The target is the tRNA threonylcarbamoyladenosine biosynthesis protein TsaE from Cytophagales.

Target sequence: MKYLNVGVEGLSQVADEIIKIGNELPVWTFVGNLGAGKTTLIKILANKLHIQDSISSPTFSYVNEYDGKVFHFDCYRLRSLEEALDFGIEEYLDSGKKCWIEWPQIVEPILPTPYLEINIEHNENISRNIYLKIIK

Starting minibinder sequence: GAEETRRAYREAKRAFQTAMQEYLETNERFERGIAELERNGEDPDELKIKYDELNKADFPRIVALAFAEYDGMKAVRALEQ

The predicted pose of the binder on its target:
């Protein structure tokens, strides 16, 4: 699914679609460069799901847990799959709770399928293109 | 043999680490360039699009290297049975 030329106000509507499509998928990955809007989208998603905890990137801890409902990972600083396994990412993936994973490249081989891939990129009009794909 | 399998795993791990390091350094250069354009009141959109194009091209390659590392890890685990 493609959402072209999404402005700031349009992110809320895309977030509604993400929740609808991803409702039964425990793993959601967030792909995009620094500054593409991943964190903004995550904050909107958290708000729509009534998460009360403050949303922040778990860059140094690798994982945050919000309201006992969602694990939020930032794999940006991981240098190997062994590092991910060493902090126990498999236990989080097997927990039955939502896992929102930024920078998922290094952990792709161990993600349970199906999962939702959310790709965000800039376009020419100071807006975003957002692509949703179920990875099987 | 066993040592060759362990060496192959270490090499696959290093290949991923090198590729990921280069990818992150490229991201940092684009981010710095974009920030400089914005600070100067210039339009960063063309640079942002090139940045996204490079990330899109690199993503499948980086993921393939992650799978190669995982395959190496599985092969080493098989030696320990």

All structures and binding effects described here are predicted by computation, and none has been measured in the laboratory.

## Step 1: Ile49 and Val63

The starting design, which serves as the first reference, receives Ile49 to Arg and Val63 to Gln in helix 2. Ile49 grazes target His122 and Glu124, while Val63 rests against target Gln105 and Glu108. Predicted binding is weaker, and both mutations are dropped. The variant cannot be placed reliably on the target, so contacts offer no explanation.

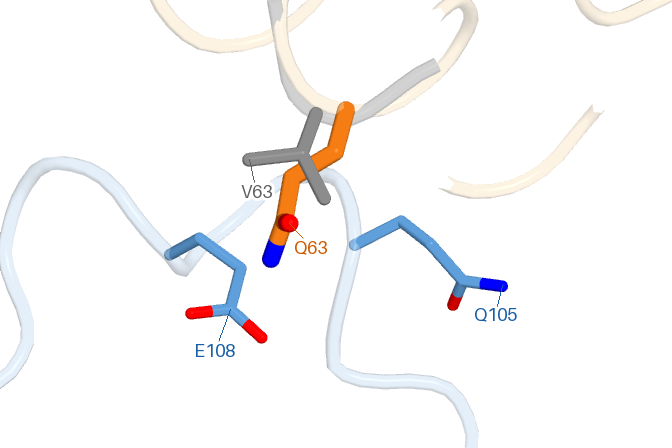
Val63 to Gln overlaid on the reference pose by target Gln105 and Glu108, with the old side chain gray, the new one orange and target residues blue. These views use one predicted model apiece and draw its polar contacts as dashes; the discussion ignores those that don't recur across predictions.

## Step 2: Val63 and Ala66

Val63 to Asn is paired with Ala66 to Tyr, one turn along helix 2, where alanine meets target Ile106 and Pro109. Predicted affinity decreases, and the reference stands. No dependable complex emerges, but tyrosine may be too large for a space that suits a methyl group.

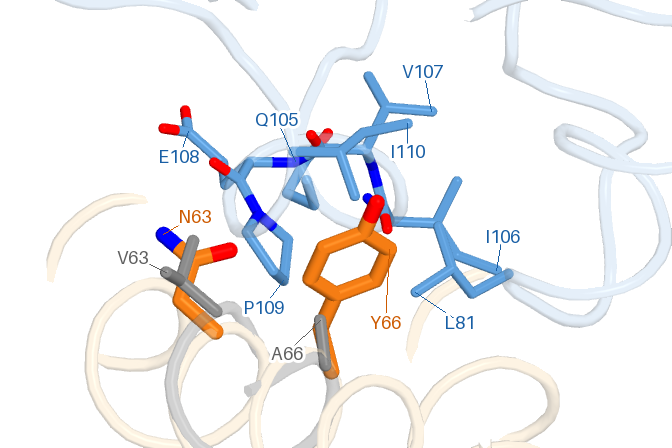
Val63 to Asn and Ala66 to Tyr on the reference pose, near target Gln105, Ile106, Glu108 and Pro109.

## Step 3: Tyr9 and Leu24

Helix 1 receives Tyr9 to Asn and Leu24 to Val. Tyr9 only brushes target Glu82, whereas Leu24 lies against target Tyr76. The variant is expected to be a weaker binder and is set aside. Its placement is uncertain, though the shorter valine might fail to reach Tyr76.

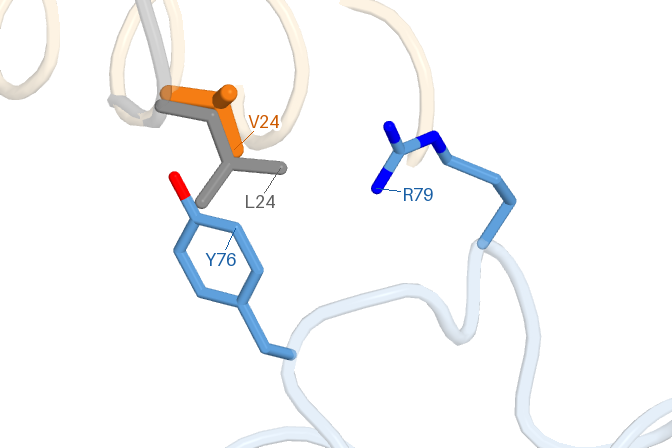
Leu24 to Val on the reference pose, beside target Tyr76 and Arg79.

## Step 4: Phe59 and Phe67

Phe59 to Val and Phe67 to Gln remove two rings from helix 2. The first contacts target Val31 and Gln105, the second target Glu108 and Pro109. Predicted binding is weaker, so neither mutation is kept. The bound arrangement is unresolved, and lost nonpolar surface at either site is a plausible cause.

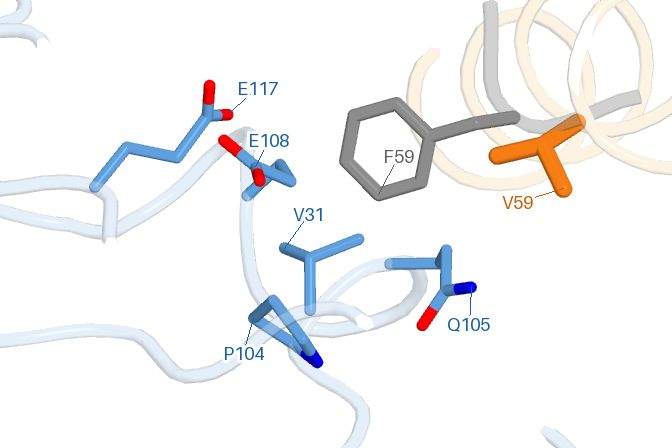
Phe59 to Val on the reference pose, near target Val31, Pro104 and Gln105.

## Step 5: Phe16 and Leu24

In helix 1, Phe16 to Tyr accompanies Leu24 to Gln. Phe16 sits against target Arg79, Ser80 and Ile106, and Leu24 against target Tyr76. Predicted affinity increases greatly, and this variant becomes the reference.

Tyr16 retains the contacts with Arg79 and Ile106. Gln24 still lies against Tyr76 and now hydrogen bonds to its backbone, while binder Met20 also gains contact with that residue. Glutamine may help by satisfying a backbone polar group, which leucine cannot do, although the effects of the two mutations are not separated.

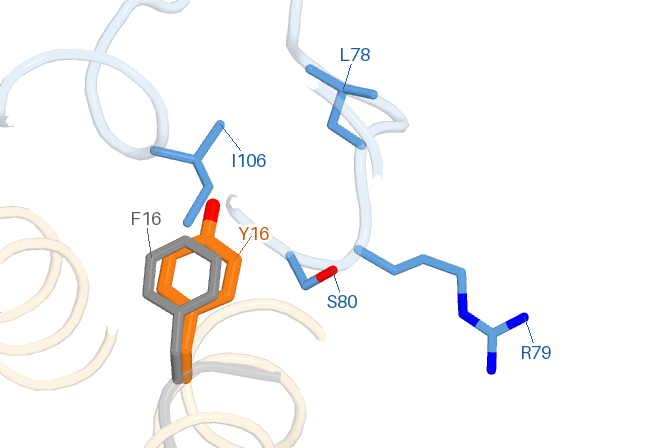
Phe16 to Tyr among target Leu78, Arg79, Ser80 and Ile106.

## Step 6: Tyr70

Tyr70 to Leu alters a helix 2 residue that covers target Leu81, Pro109 and Ile110. Predicted binding is much weaker, and tyrosine stays. No trustworthy pose is obtained, but the loss belongs to this single mutation, suggesting that the nonpolar patch needs more than leucine's smaller surface.

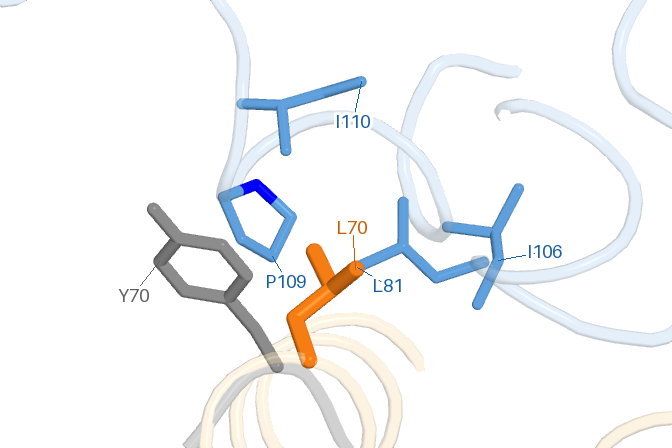
Tyr70 to Leu on the reference pose, facing target Leu81, Pro109 and Ile110.

## Step 7: Tyr16 and Phe59

Tyr16 to Phe restores the original ring beside target Arg79 and Ile106, while Phe59 to Asp replaces the ring on target Val31 and Gln105. Predicted affinity decreases sharply, leaving the reference in place. The complex is too uncertain to interpret. Burying a charge beside Val31 is probably costly, though the reversion may contribute.

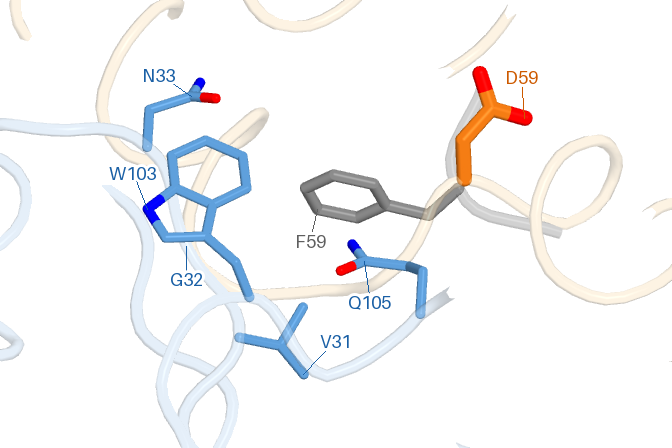
Phe59 to Asp on the reference pose, near target Val31, Trp103 and Gln105.

## Step 8: Tyr70

Tyr70 to Ile puts another aliphatic residue where the ring meets target Leu81, Pro109 and Ile110. This variant is expected to be a far weaker binder and is discarded. It has no reliable placement. Together with the leucine result, it suggests that hydrophobicity alone cannot replace tyrosine's reach and flat shape.

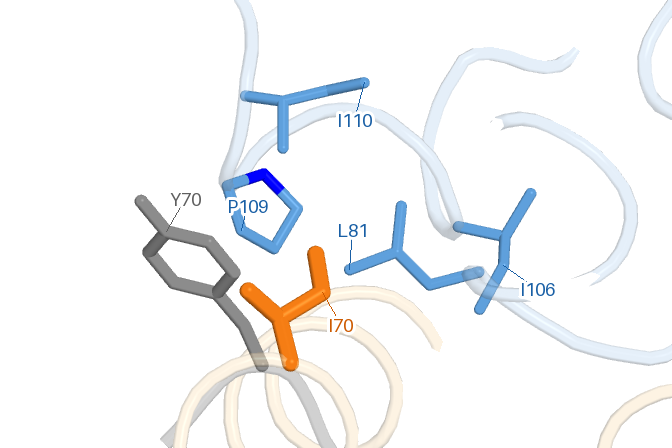
Tyr70 to Ile on the reference pose, facing target Leu81, Pro109 and Ile110.

## Step 9: Asp52 and Phe59

Helix 2 receives Asp52 to Asn and Phe59 to Pro. Asp52 touches target Glu121 and hydrogen bonds to target Asn33 and His122, including the latter's backbone; Phe59 contacts target Val31 and Gln105. Predicted binding is far weaker, and the pair is rejected. New contacts cannot be assigned with confidence. Proline may distort the helix as well as removing the ring, and neutral asparagine may weaken the hydrogen bonds.

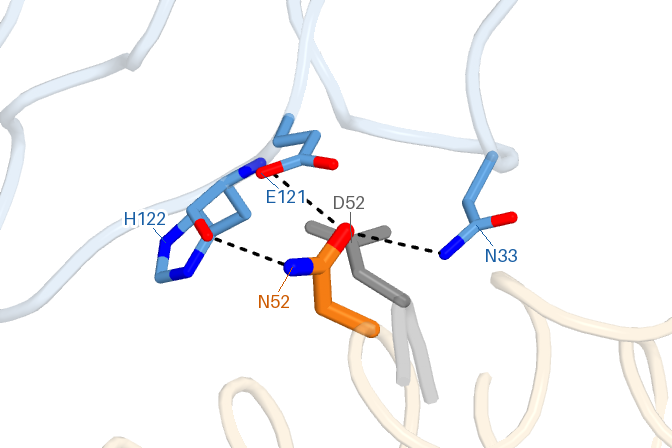
Asp52 to Asn beside target Asn33, Glu121 and His122.

## Step 10: Tyr9 and Phe59

Tyr9 to Asn, at the fringe near target Glu82, is combined with Phe59 to Thr, over target Val31 and Gln105. Predicted affinity decreases, and the reference is retained. Asn9 has no persistent partner, while Thr59 loses Val31 and only skims Gln105. Threonine probably leaves the ring's space unfilled, consistent with the other variants that replace Phe59.

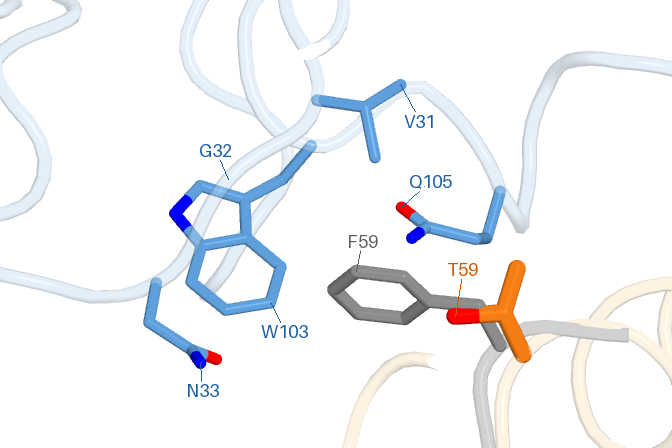
Phe59 to Thr near target Val31, Trp103 and Gln105.

## Step 11: Lys13 and Phe67

This step combines Lys13 to His in helix 1 with Phe67 to Asn. Lys13 forms a salt bridge with target Glu82, and Phe67 leans on target Glu108 and Pro109. A much weaker binder is expected, so neither is carried forward. Without a credible pose, loss of the charge pair and loss of the ring both remain possible causes.

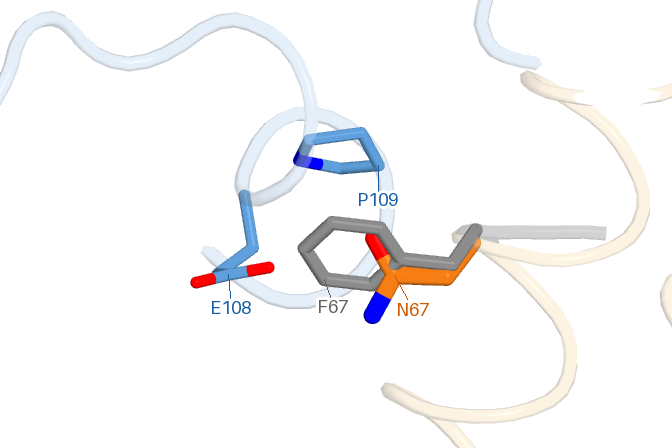
Phe67 to Asn beside target Glu108 and Pro109.

## Step 12: Lys13

Lys13 to Glu reverses the charge that pairs with target Glu82. Predicted affinity decreases steeply, and lysine is kept. Although the variant's position is undetermined, a likely reason is that repulsion between two carboxylates replaces the salt bridge.

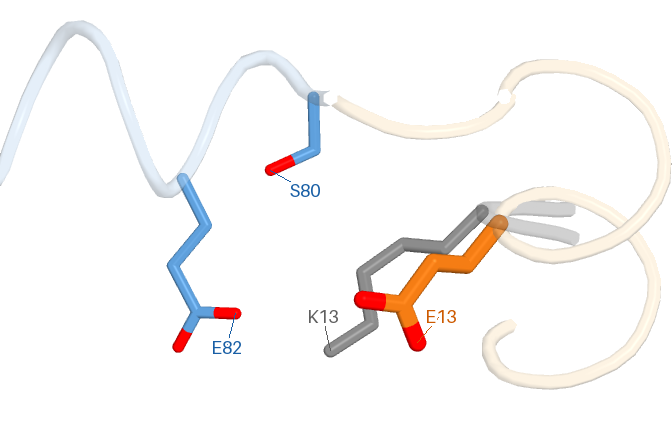
Lys13 to Glu on the reference pose, by target Ser80 and Glu82.

## Step 13: Asp52 and Glu69

Asp52 to His changes the hydrogen bonding partner of target Asn33 and His122. Glu69 to Ser shortens a helix 2 residue that touches target Ser80 and Leu81 and bonds to the backbone of target Leu81 and Glu82. Predicted binding is weaker, and the reference holds.

His52 contacts only target Glu121, and Ser69 makes no lasting contact. Binder Tyr9 gains a hydrogen bond to Glu82, while binder Phe59 loses contact with target Gln105. The hydrogen bonds lost at the two mutated sites probably outweigh that gain.

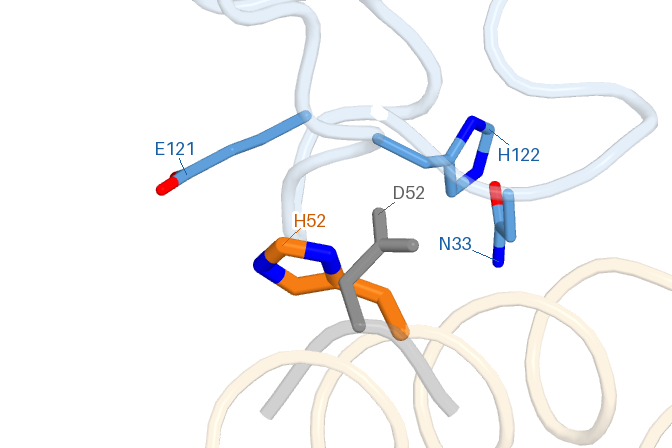
Asp52 to His beside target Asn33, Glu121 and His122.

## Step 14: Lys48 and Ile62

Lys48 to Gln and Ile62 to Leu alter helix 2 residues that touch target His122 and Gln105, respectively. Predicted binding is stronger, and both mutations enter the reference. Each new side chain keeps its predecessor's partner, while binder Asn55 loses a hydrogen bond to target Asn33. These contacts do not explain the improvement.

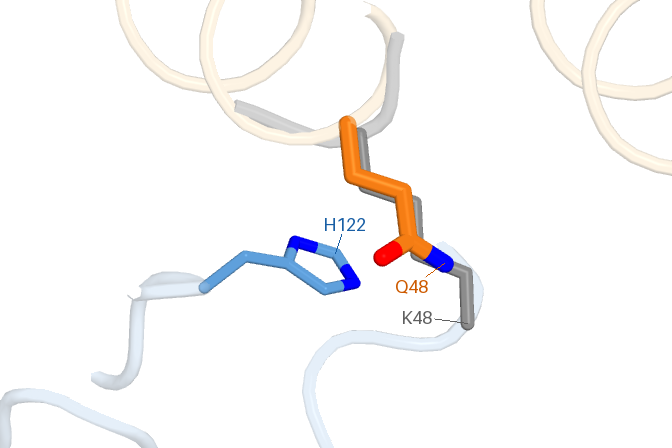
Lys48 to Gln next to target His122.

## Step 15: Ala66 and Phe67

Ala66 to Tyr and Phe67 to Trp enlarge two neighbours that share target Pro109 and also touch target Ile106 and Glu108, respectively. There is a large decrease in predicted affinity, and both are dropped. No convincing complex is found. Crowding is plausible, since both variants carrying Tyr66 fare worse, but neither isolates it.

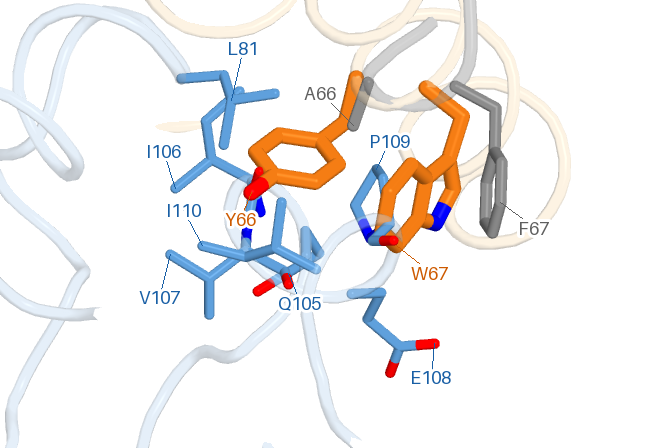
Ala66 to Tyr and Phe67 to Trp on the reference pose, near target Ile106, Glu108 and Pro109.

## Step 16: Tyr23

Tyr23 to Val shrinks a helix 1 residue that hydrogen bonds to target Asn33 and rests on target Trp103. The variant is expected to be a stronger binder and becomes the reference.

Val23 gives up the hydrogen bond but keeps Trp103, which binder Met20 now also reaches; binder Phe59 loses contact with target Pro104. The smaller side chain may let helix 1 settle more closely around the tryptophan.

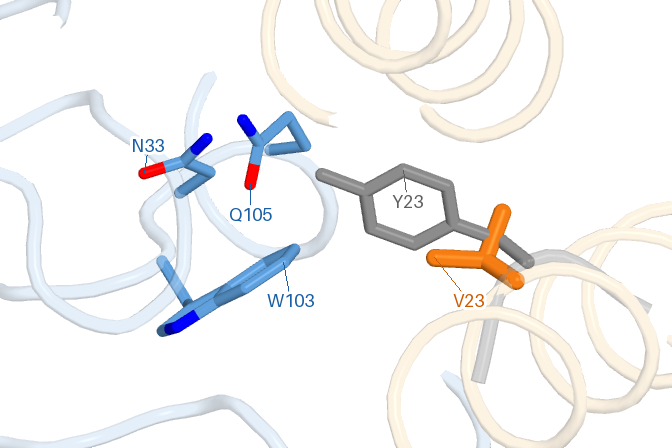
Tyr23 to Val near target Asn33, Trp103 and Gln105.

## Step 17: Gln48

Gln48 to Asp introduces a negative charge where the binder touches target His122. Predicted affinity is essentially unchanged, and glutamine remains. Asp48 keeps the same contact, suggesting that this position tolerates polar side chains of differing length and charge.

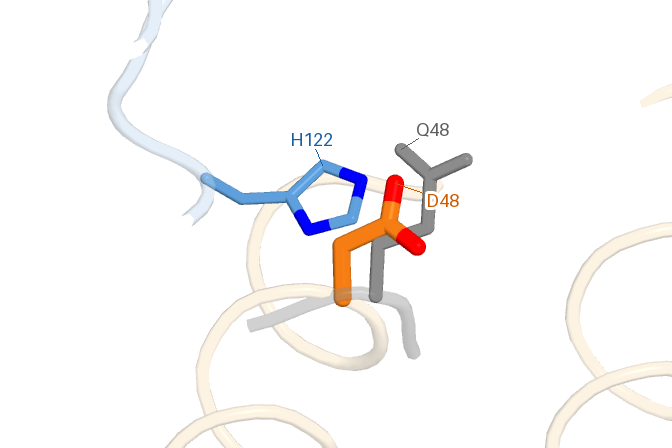
Gln48 to Asp next to target His122.

## Step 18: Tyr9 and Tyr51

Tyr9 to His is paired with Tyr51 to Leu. Tyr9 lightly touches target Glu82, and Tyr51, in helix 2, lies against target Asn33. Predicted affinity increases, and both mutations are kept.

His9 has no stable contact, while Leu51 stays against Asn33. Binder Asp45 gains a hydrogen bond to the backbone of target Ile126, binder Gln48 gains one to target His122, and binder Ile49 meets target Asn123. In exchange, Asn33 loses its hydrogen bond with binder Asp52 and its packing with binder Asn55, and binder Glu31 leaves target Leu34. Helix 2 may sit better along target residues 122 to 126, though neither mutation can be credited alone.

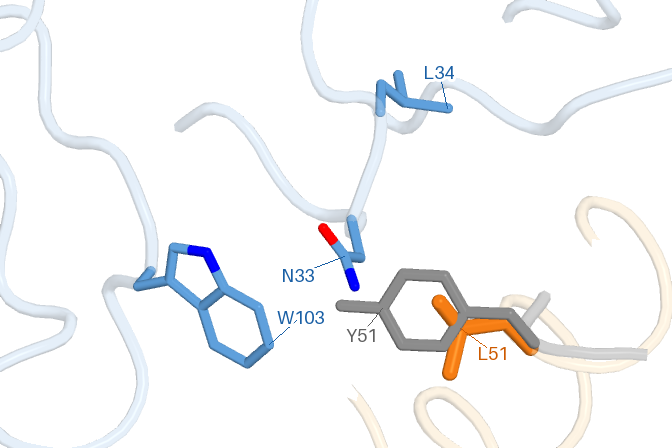
Tyr51 to Leu near target Asn33, Leu34 and Trp103.

## The resulting design

The best design overall is that of step 18, with predicted binding far stronger than at the start. It carries Tyr9 to His, Phe16 to Tyr, Tyr23 to Val, Leu24 to Gln, Lys48 to Gln, Tyr51 to Leu and Ile62 to Leu.

Final sequence: GAEETRRAHREAKRAYQTAMQEVQETNERFERGIAELERNGEDPDELQIKLDELNKADFPRLVALAFAEYDGMKAVRALEQ

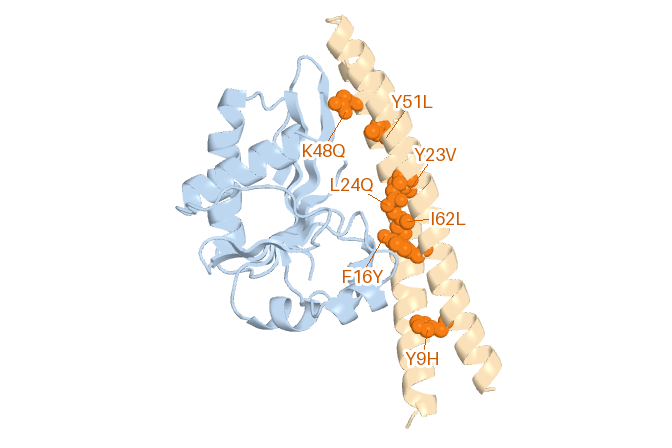
The final complex, with the target pale blue, the binder pale orange and side chains that differ from the start as orange spheres.

Single mutations give the clearest guidance on what this target wants. The predictions favor a positive side chain at binder position 13 opposite target Glu82, tyrosine at 70 over target Leu81, Pro109 and Ile110, and a compact nonpolar residue at 23 against target Trp103. Position 48 accepts glutamine or aspartate.

Paired mutations support the rest less directly. In the binder's helix 1, the predictions favor Tyr16 against target Arg79 and Ile106, together with Gln24 bonding to the backbone of target Tyr76. In helix 2, they favor the rings of Phe59 and Phe67, a small Ala66, and aliphatic residues at 51, 62 and 63. Binder Asp52 and Glu69 supply hydrogen bonds to the target backbone, at His122 and at Leu81 and Glu82, respectively. The predictions argue against a negative charge at binder position 13 and leucine or isoleucine at 70 and, less certainly, against bulk at 66, small or polar replacements at 59 and 67, and loss of the carboxylates at 52 and 69.